# Tuning a nanobody against molybdopterin converting factor subunit 1

The starting design is a nanobody (VHH) modelled against subunit 1 of the Methanosarcina molybdopterin converting factor, possibly just one domain of it.

Target: MKIHVKFLATIREITGKPEIELEILPGDTVGTALQALQARYGPEFKEATTGTTAGGIPKVRFLVNGRNTDFLDGFETELKAGDVMVFVPPVAGG

Starting nanobody: QVQLVESGGGLVQAGGSLRLSCAASGIISSINFYGWYRQAPGKERELVAGILTGDSYIYYADSVKGRFTISRDNAKNTVYLQMNSLKPEDTAVYYCAAESFSYYPEEYWGQGTQVTVSS

Computed backbone of the complex, before any changes:
Amino acid sequence: MKIHVKFLATIREITGKPEIELEILPGDTVGTALQALQARYGPEFKEATTGTTAGGIPKVRFLVNGRNTDFLDGFETELKAGDVMVFVPPVAGG
Amino acid sequence: QVQLVESGGGLVQAGGSLRLSCAASGIISSINFYGWYRQAPGKERELVAGILTGDSYIYYADSVKGRFTISRDNAKNTVYLQMNSLKPEDTAVYYCAAESFSYYPEEYWGQGTQVTVSS
Repeated sequence: MKIHVKFLATIREITGKPEIELEILPGDTVGTALQALQARYGPEFKEATTGTTAGGIPKVRFLVNGRNTDFLDGFETELKAGDVMVFVPPVAGG
Repeated sequence: QVQLVESGGGLVQAGGSLRLSCAASGIISSINFYGWYRQAPGKERELVAGILTGDSYIYYADSVKGRFTISRDNAKNTVYLQMNSLKPEDTAVYYCAAESFSYYPEEYWGQGTQVTVSS
């Protein structure tokens, strides 16, 4: 089954694409999808999507169908067919 | 810290339009996302449209794509939901929400505004 993955800002620059489809299995989560994408895109992507900035803010946040996963189950948020998962790096100002 | 006040709801016939407004006040510089949610009687609240403040990303639920448009007016600190081609299934209480993605993520809610679409 497939989900849609969207990459914003600096993450998009690393992947070279604004979005892709990702094959998932029942029971896959935001965390397992992140690991699969890190394996696909290599060390620059992994560095940009792991850990926190010097200011202590996560280097990336995730939306699933528009919902910030911090208000769901975080990395354990389950994914379903047709879900839209978005990589949101920290951004300055609005 | 953040107050949200919705307006613009009401009764409208199917095929009609309404524009909802969400006026934000307080300490709003930390807000990263504004969303419009709706909740019909007996159903769970669902996100229908959302907009990031620091990026051009906009989310729409499939049920409203092509009919609803979310926008912001930064000078007025107001988020809008333009709802066109309304259907009886769009009948719900509509809530504005604001989210901070800071070190301790926070979520703020308005009181809601009723939208009723008659056939």

With each chain numbered sequentially, CDR2 lies across target strand residues K6, L8, L63, V86 and V88 and reaches the N65–G66 loop. Framework residues Y37 and L47 meet target R67, with which CDR3's E107 forms a salt bridge. CDR3 also covers target R61, N68, D70 and F71.

All structures and binding outcomes here are computed, with nothing measured. Each step makes substitutions in the best nanobody so far, called the reference.

## S100→E and Y103→N

In CDR3, S100 grazes target F71, while Y103 brushes target G56, I57 and R61. The pair is predicted to be tolerated, and the reference stays.

E100 finds no steady partner. N103 hydrogen-bonds to the target's G56 backbone, and binder Y59 to that of N65. These bonds may merely replace ones made with water.

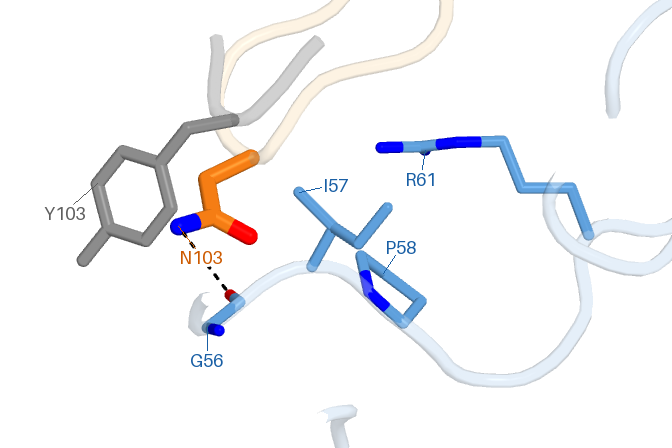
Y103→N near target G56, I57, P58 and R61, with the old side chain gray, the new one orange and the target blue. Only one of the repeated predictions is pictured each time, with dashes for its possible hydrogen bonds; the text counts only contacts that most of the models share.

## Y57→I and Y103→M

CDR2's Y57 rests on target K6, L8, L63 and V86, while Y103 sits at the rim. This variant ranks worse and is dropped.

No reliable pose emerges. Isoleucine may cover the strands less well than a flat ring, but M103 could also be responsible.

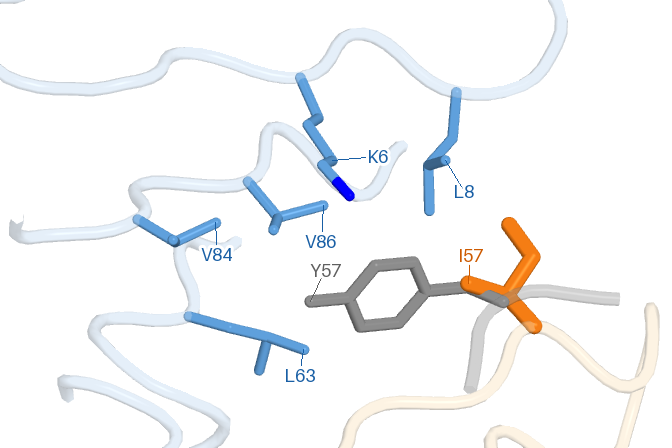
Y57→I, overlaid on the earlier pose, with target K6, L8, L63 and V86.

## F33→M and F101→W

CDR1's F33 hardly reaches target G66. F101 lies against target R61 and N68, with a backbone hydrogen bond to R61. Predicted affinity rises, giving a new reference.

W101 keeps those contacts and adds target L63 and V88, while M33 also reaches L63. Both plausibly bury more hydrophobic surface, so the credit cannot be divided.

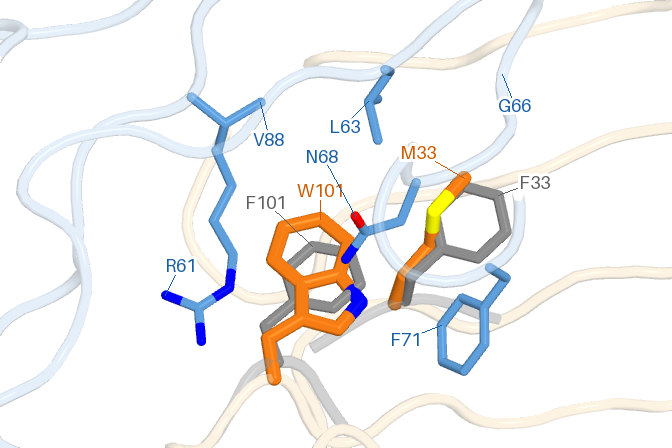
F101→W and F33→M among target R61, L63, G66, N68 and V88.

## Y57→F and E107→D

Y57 now covers target L8, L63 and V86. E107 pairs with target R67 and leans on F71. Predicted affinity is lower, so both originals stay.

F57 and D107 keep the same partners, leaving the loss unexplained by contacts. The missing hydroxyl or the shorter acid might matter.

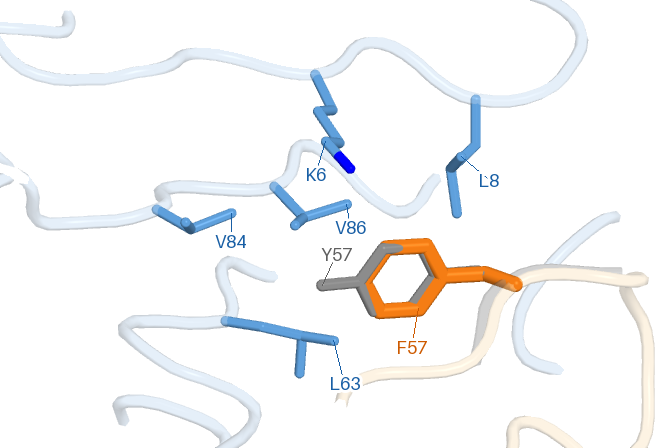
Y57→F beside target K6, L8, L63 and V86.

## S102→G and E106→Y

The backbone of S102 hydrogen-bonds to target R61, and E106 skims target F71. The change is predicted to be advantageous and is carried forward.

G102 keeps the bond and Y106 remains peripheral, so contacts offer no clear cause. Glycine may let CDR3 bend more comfortably.

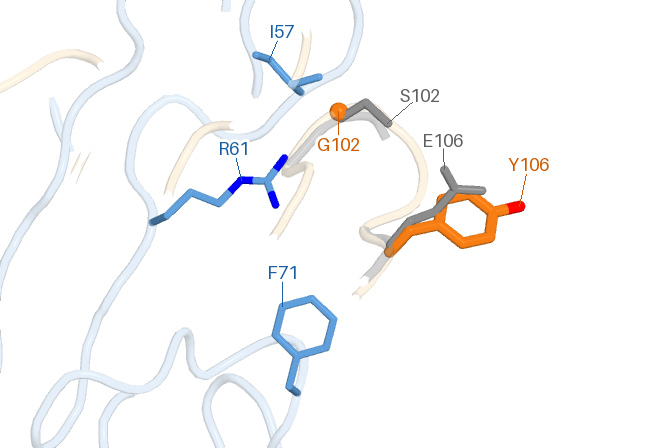
S102→G and E106→Y with target I57, R61 and F71.

## G54→L, Y59→H and P105→L

In CDR2, G54 grazes target V91 and Y59 lies on target N65 and G66. CDR3's P105 sits against target D70 and F71. Predicted affinity falls sharply, and the reference stands.

The complex has no dependable pose. Either leucine could crowd its surroundings, or histidine could cover the target loop poorly.

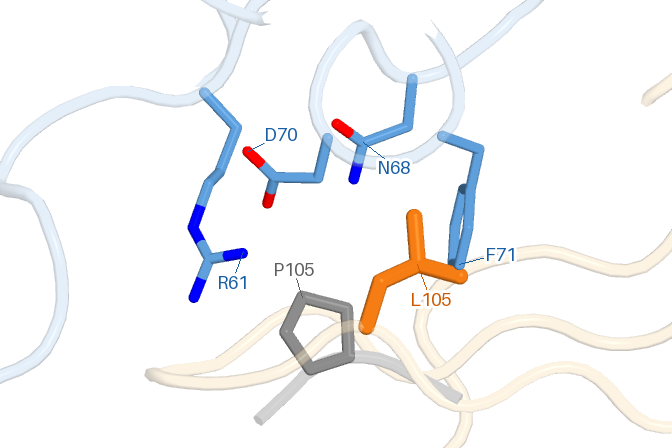
P105→L, overlaid on the earlier pose, near target R61, N68, D70 and F71.

## G54→L, Y57→E and Y106→K

G54 and Y106 have only glancing contacts, with target V91 and F71 respectively, whereas Y57 covers the strands. The trio ranks far worse and is discarded.

E57 gains a salt bridge to target K6 and keeps L8, but gives up L63 and V86. L54 has no steady contact, and K106 stays marginal. An exposed ion pair probably cannot repay the lost hydrophobic packing, though all three may contribute.

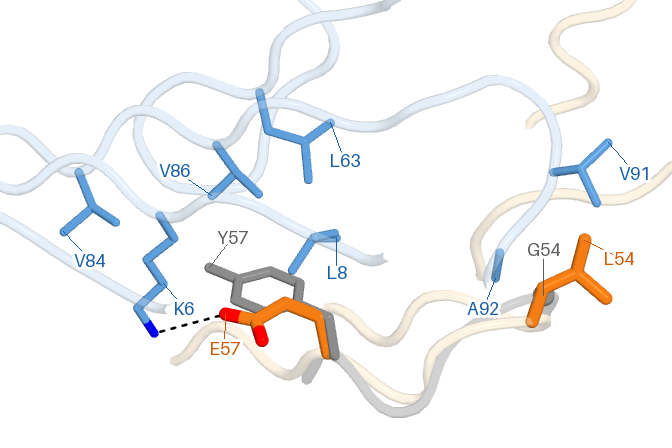
Y57→E and G54→L with target K6, L8, L63, V86 and V91.

## D55→Y and P105→A

CDR2's D55 touches only target L8, and P105 meets target D70 and F71. Predicted affinity is higher, and both substitutions join the reference.

Y55 spreads over target L8, A9, V88, P89 and V91, hydrogen-bonding to the backbone of P89 and P90. A105 keeps proline's partners, and binder Y103 settles onto target G56. Replacing a charge with a ring on this nonpolar patch is the likeliest benefit.

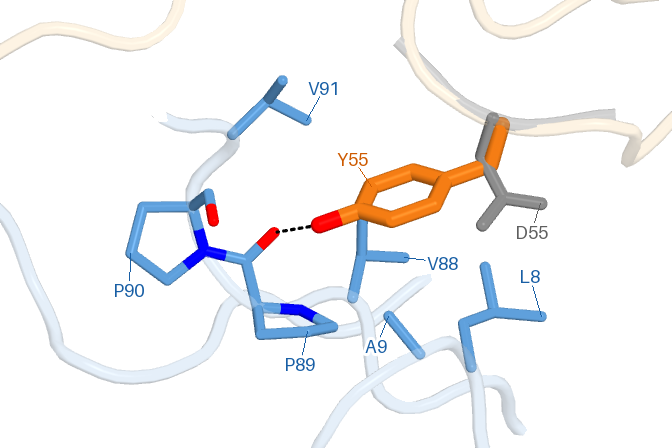
D55→Y against target L8, A9, V88, P89, P90 and V91.

## Y59→P, Y103→D and A105→P

Y59 contacts target N65 and G66, Y103 target G56, and A105 target D70 and F71. The combination is predicted to be severely damaging and is not kept.

P59 loses N65, D103 only brushes the target, and P105 keeps alanine's contacts. Binder Y37 also loses its hydrogen bond to target R67. Proline at 59 may distort the binder's strand, since it lacks a backbone NH.

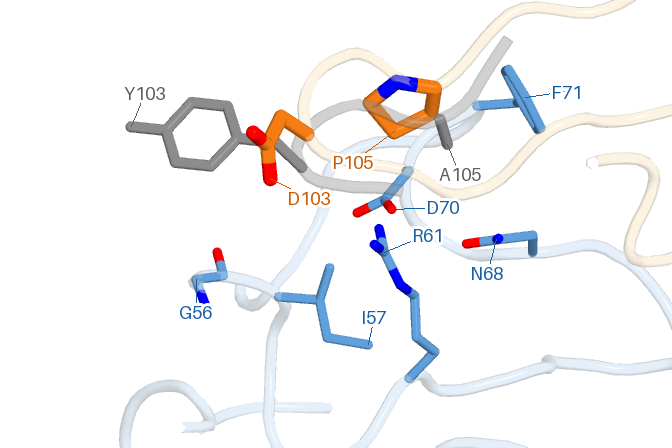
A105→P and Y103→D near target G56, I57, D70 and F71.

## Y103→F and A105→G

Y103 leans on target G56, and A105 on target D70 and F71. Predicted affinity falls steeply, leaving the reference unchanged.

F103 still meets G56, but G105 loses D70 and scarcely reaches F71. Binder M33 leaves target L63. Removing alanine's methyl plausibly costs packing and loosens CDR3, although the lost hydroxyl could matter too.

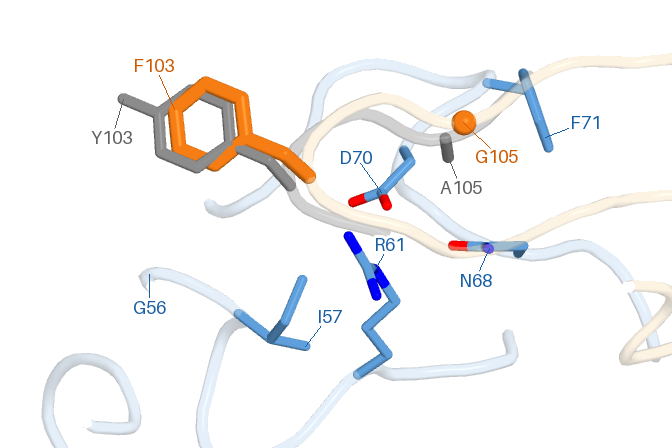
Y103→F and A105→G with target G56, I57, D70 and F71.

## Y55→R and Y59→E

Y55 occupies the patch around target L8 and V88, while Y59 covers target N65 and G66. The variant ranks much worse and is set aside.

No convincing pose is found. Two packed rings become flexible charged chains, which would presumably be costly to bury.

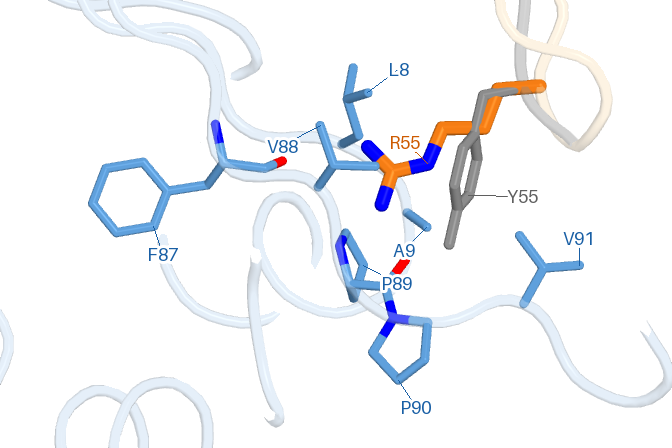
Y55→R, overlaid on the earlier pose, by target L8, A9, V88, P89 and V91.

## Y55→F, S56→D and Y103→S

Y55 combines packing with hydrogen bonds to target P89 and P90. Its neighbor S56 has no steady contact, and Y103 rests on target G56. Predicted affinity rises, and this becomes the reference.

F55 retains the packing without the hydrogen bonds, suggesting that the ring is what counts. D56 has no stable partner, S103 bonds to the target's G56 backbone, and M33 leaves target L63. Asparagine made a similar bond at 103 without a net gain, so the source of the improvement is uncertain.

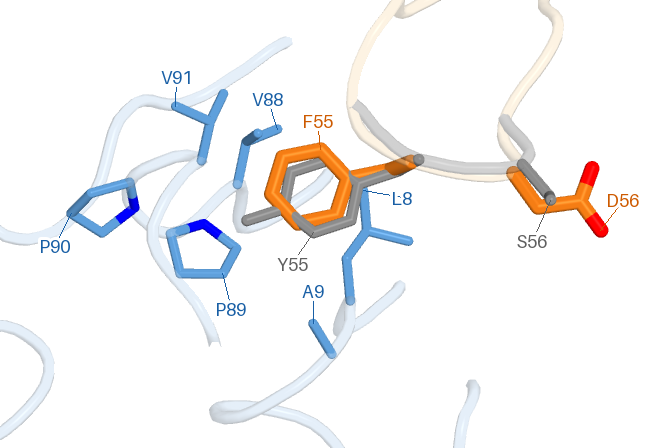
Y55→F and S56→D near target L8, A9, V88, P89 and V91.

## E99→Q, W101→D and G102→Y

E99 touches target F71, and W101 spans target R61, L63, N68 and V88. Both W101 and G102 bond to R61 through their backbones. Predicted affinity is far lower, so none is adopted.

Q99 keeps F71. D101 forms a salt bridge with R61 but loses tryptophan's other partners, and Y102 makes no steady contact. Both backbone bonds vanish, as does S103's bond to target G56. The new charge pair apparently cannot replace that network.

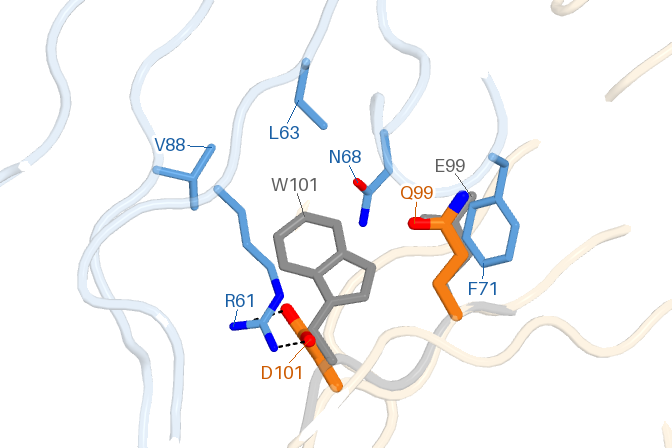
W101→D and E99→Q with target R61, L63, N68, F71 and V88.

## G102→K and Y104→R

G102 bonds to target R61, which Y104 only grazes. The pair is predicted to be strongly damaging, and the reference holds.

R104 gains a salt bridge to target D70, but K102 loses the R61 bond and S103 its bond to target G56. A long side chain at 102 may displace the loop, and added positive charge near R61 could hurt as well.

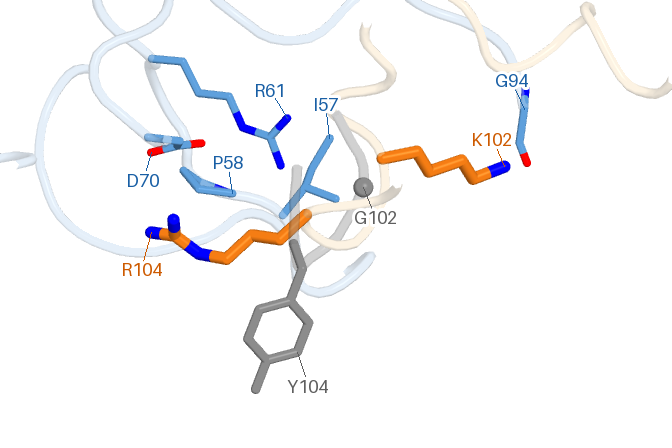
G102→K and Y104→R around target I57, R61 and D70.

## F55→D and W101→F

F55 covers the target's L8–V88 patch, and W101 spans target R61, L63, N68 and V88. Restoring both starting residues ranks far worse, so F55 and W101 remain.

D55 touches only L8 and F101 only R61, though its backbone bond survives. Small gains elsewhere, including a bond from binder E99 to target N68, apparently cannot offset the lost aromatic coverage.

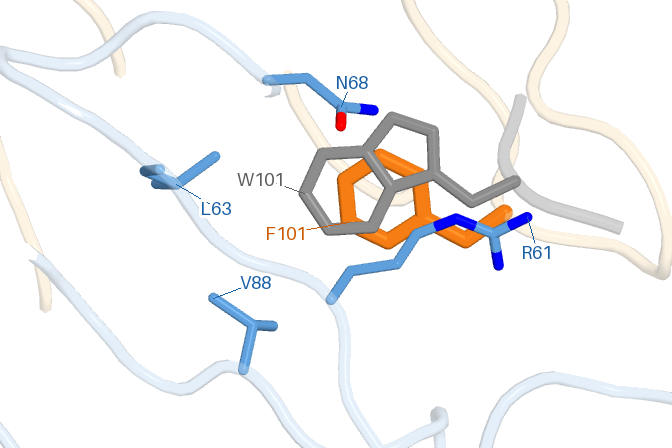
W101→F beside target R61, L63, N68 and V88.

## N32→Y and Y106→V

CDR1's N32 just reaches target V91, and Y106 skims target F71. Predicted affinity drops heavily, and neither is retained.

Y32 packs against target R61 and V88 and hydrogen-bonds to N68, while V106 stays peripheral. Binder W101 loses its R61 backbone bond and its contact with target L63, suggesting that the two rings compete for space.

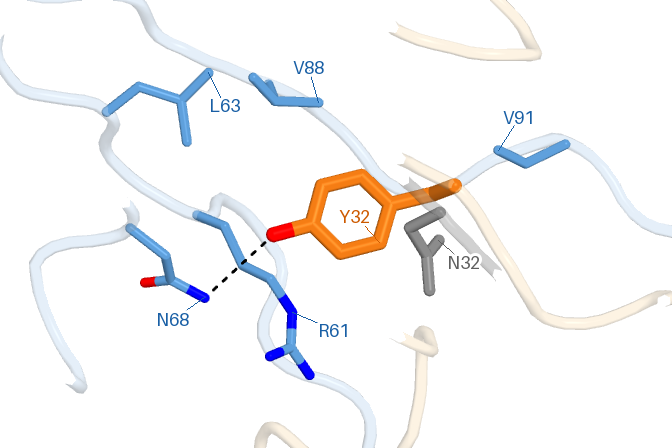
N32→Y among target R61, L63, N68, V88 and V91.

## N32→Y and G102→W

N32 lies at the edge of target V91, and G102 supplies a backbone bond to target R61. This pair ranks much worse and is left behind.

Y32 again meets target R61 and N68, while W101 loses target L63 and N68. W102 reaches target I57 and G94 but forfeits the R61 bond. The new contacts seem to come at the expense of better ones.

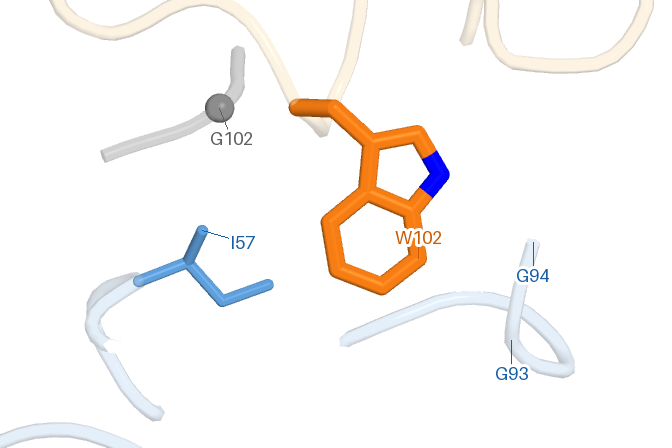
G102→W near target I57, G93 and G94.

## What this target wants from a binder

The best design carries M33, F55, D56, W101, G102, S103, A105 and Y106. It ranks far better than the start, with a confidently predicted interface.

Final nanobody: QVQLVESGGGLVQAGGSLRLSCAASGIISSINMYGWYRQAPGKERELVAGILTGFDYIYYADSVKGRFTISRDNAKNTVYLQMNSLKPEDTAVYYCAAESWGSYAYEYWGQGTQVTVSS

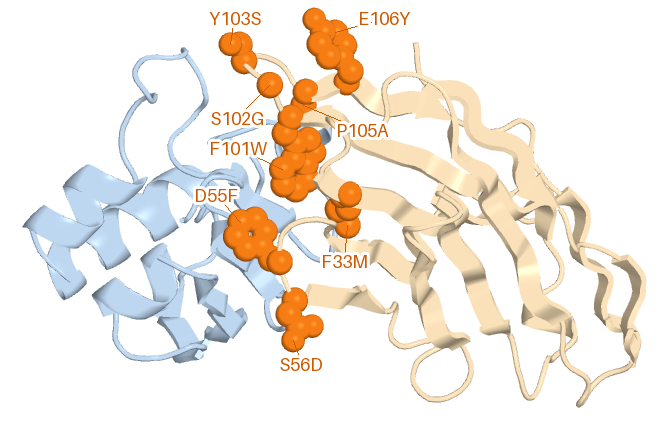
The final complex, with the target pale blue, the binder pale orange and changed side chains as orange spheres.

The predictions favor aromatic coverage of the target's hydrophobic face: phenylalanine or tyrosine at binder position 55 over L8, A9, V88, P89 and V91, tyrosine at 57 over L8, L63 and V86, and tryptophan at 101 between R61, L63, N68 and V88. Binder Y59, Y37 and L47 cover the target's N65–R67 loop.

In CDR3, they favor glycine at 102, with backbone bonds from 101 and 102 to target R61. Serine suits 103 beside target G56, and alanine suits 105 against target D70 and F71, with binder E99 and E107 also resting on F71.

They disfavor trading packed rings for charges, even when a salt bridge forms, as well as bulky residues at 102 and tyrosine at 32. Because the substitutions come in groups, each single-position preference remains an inference.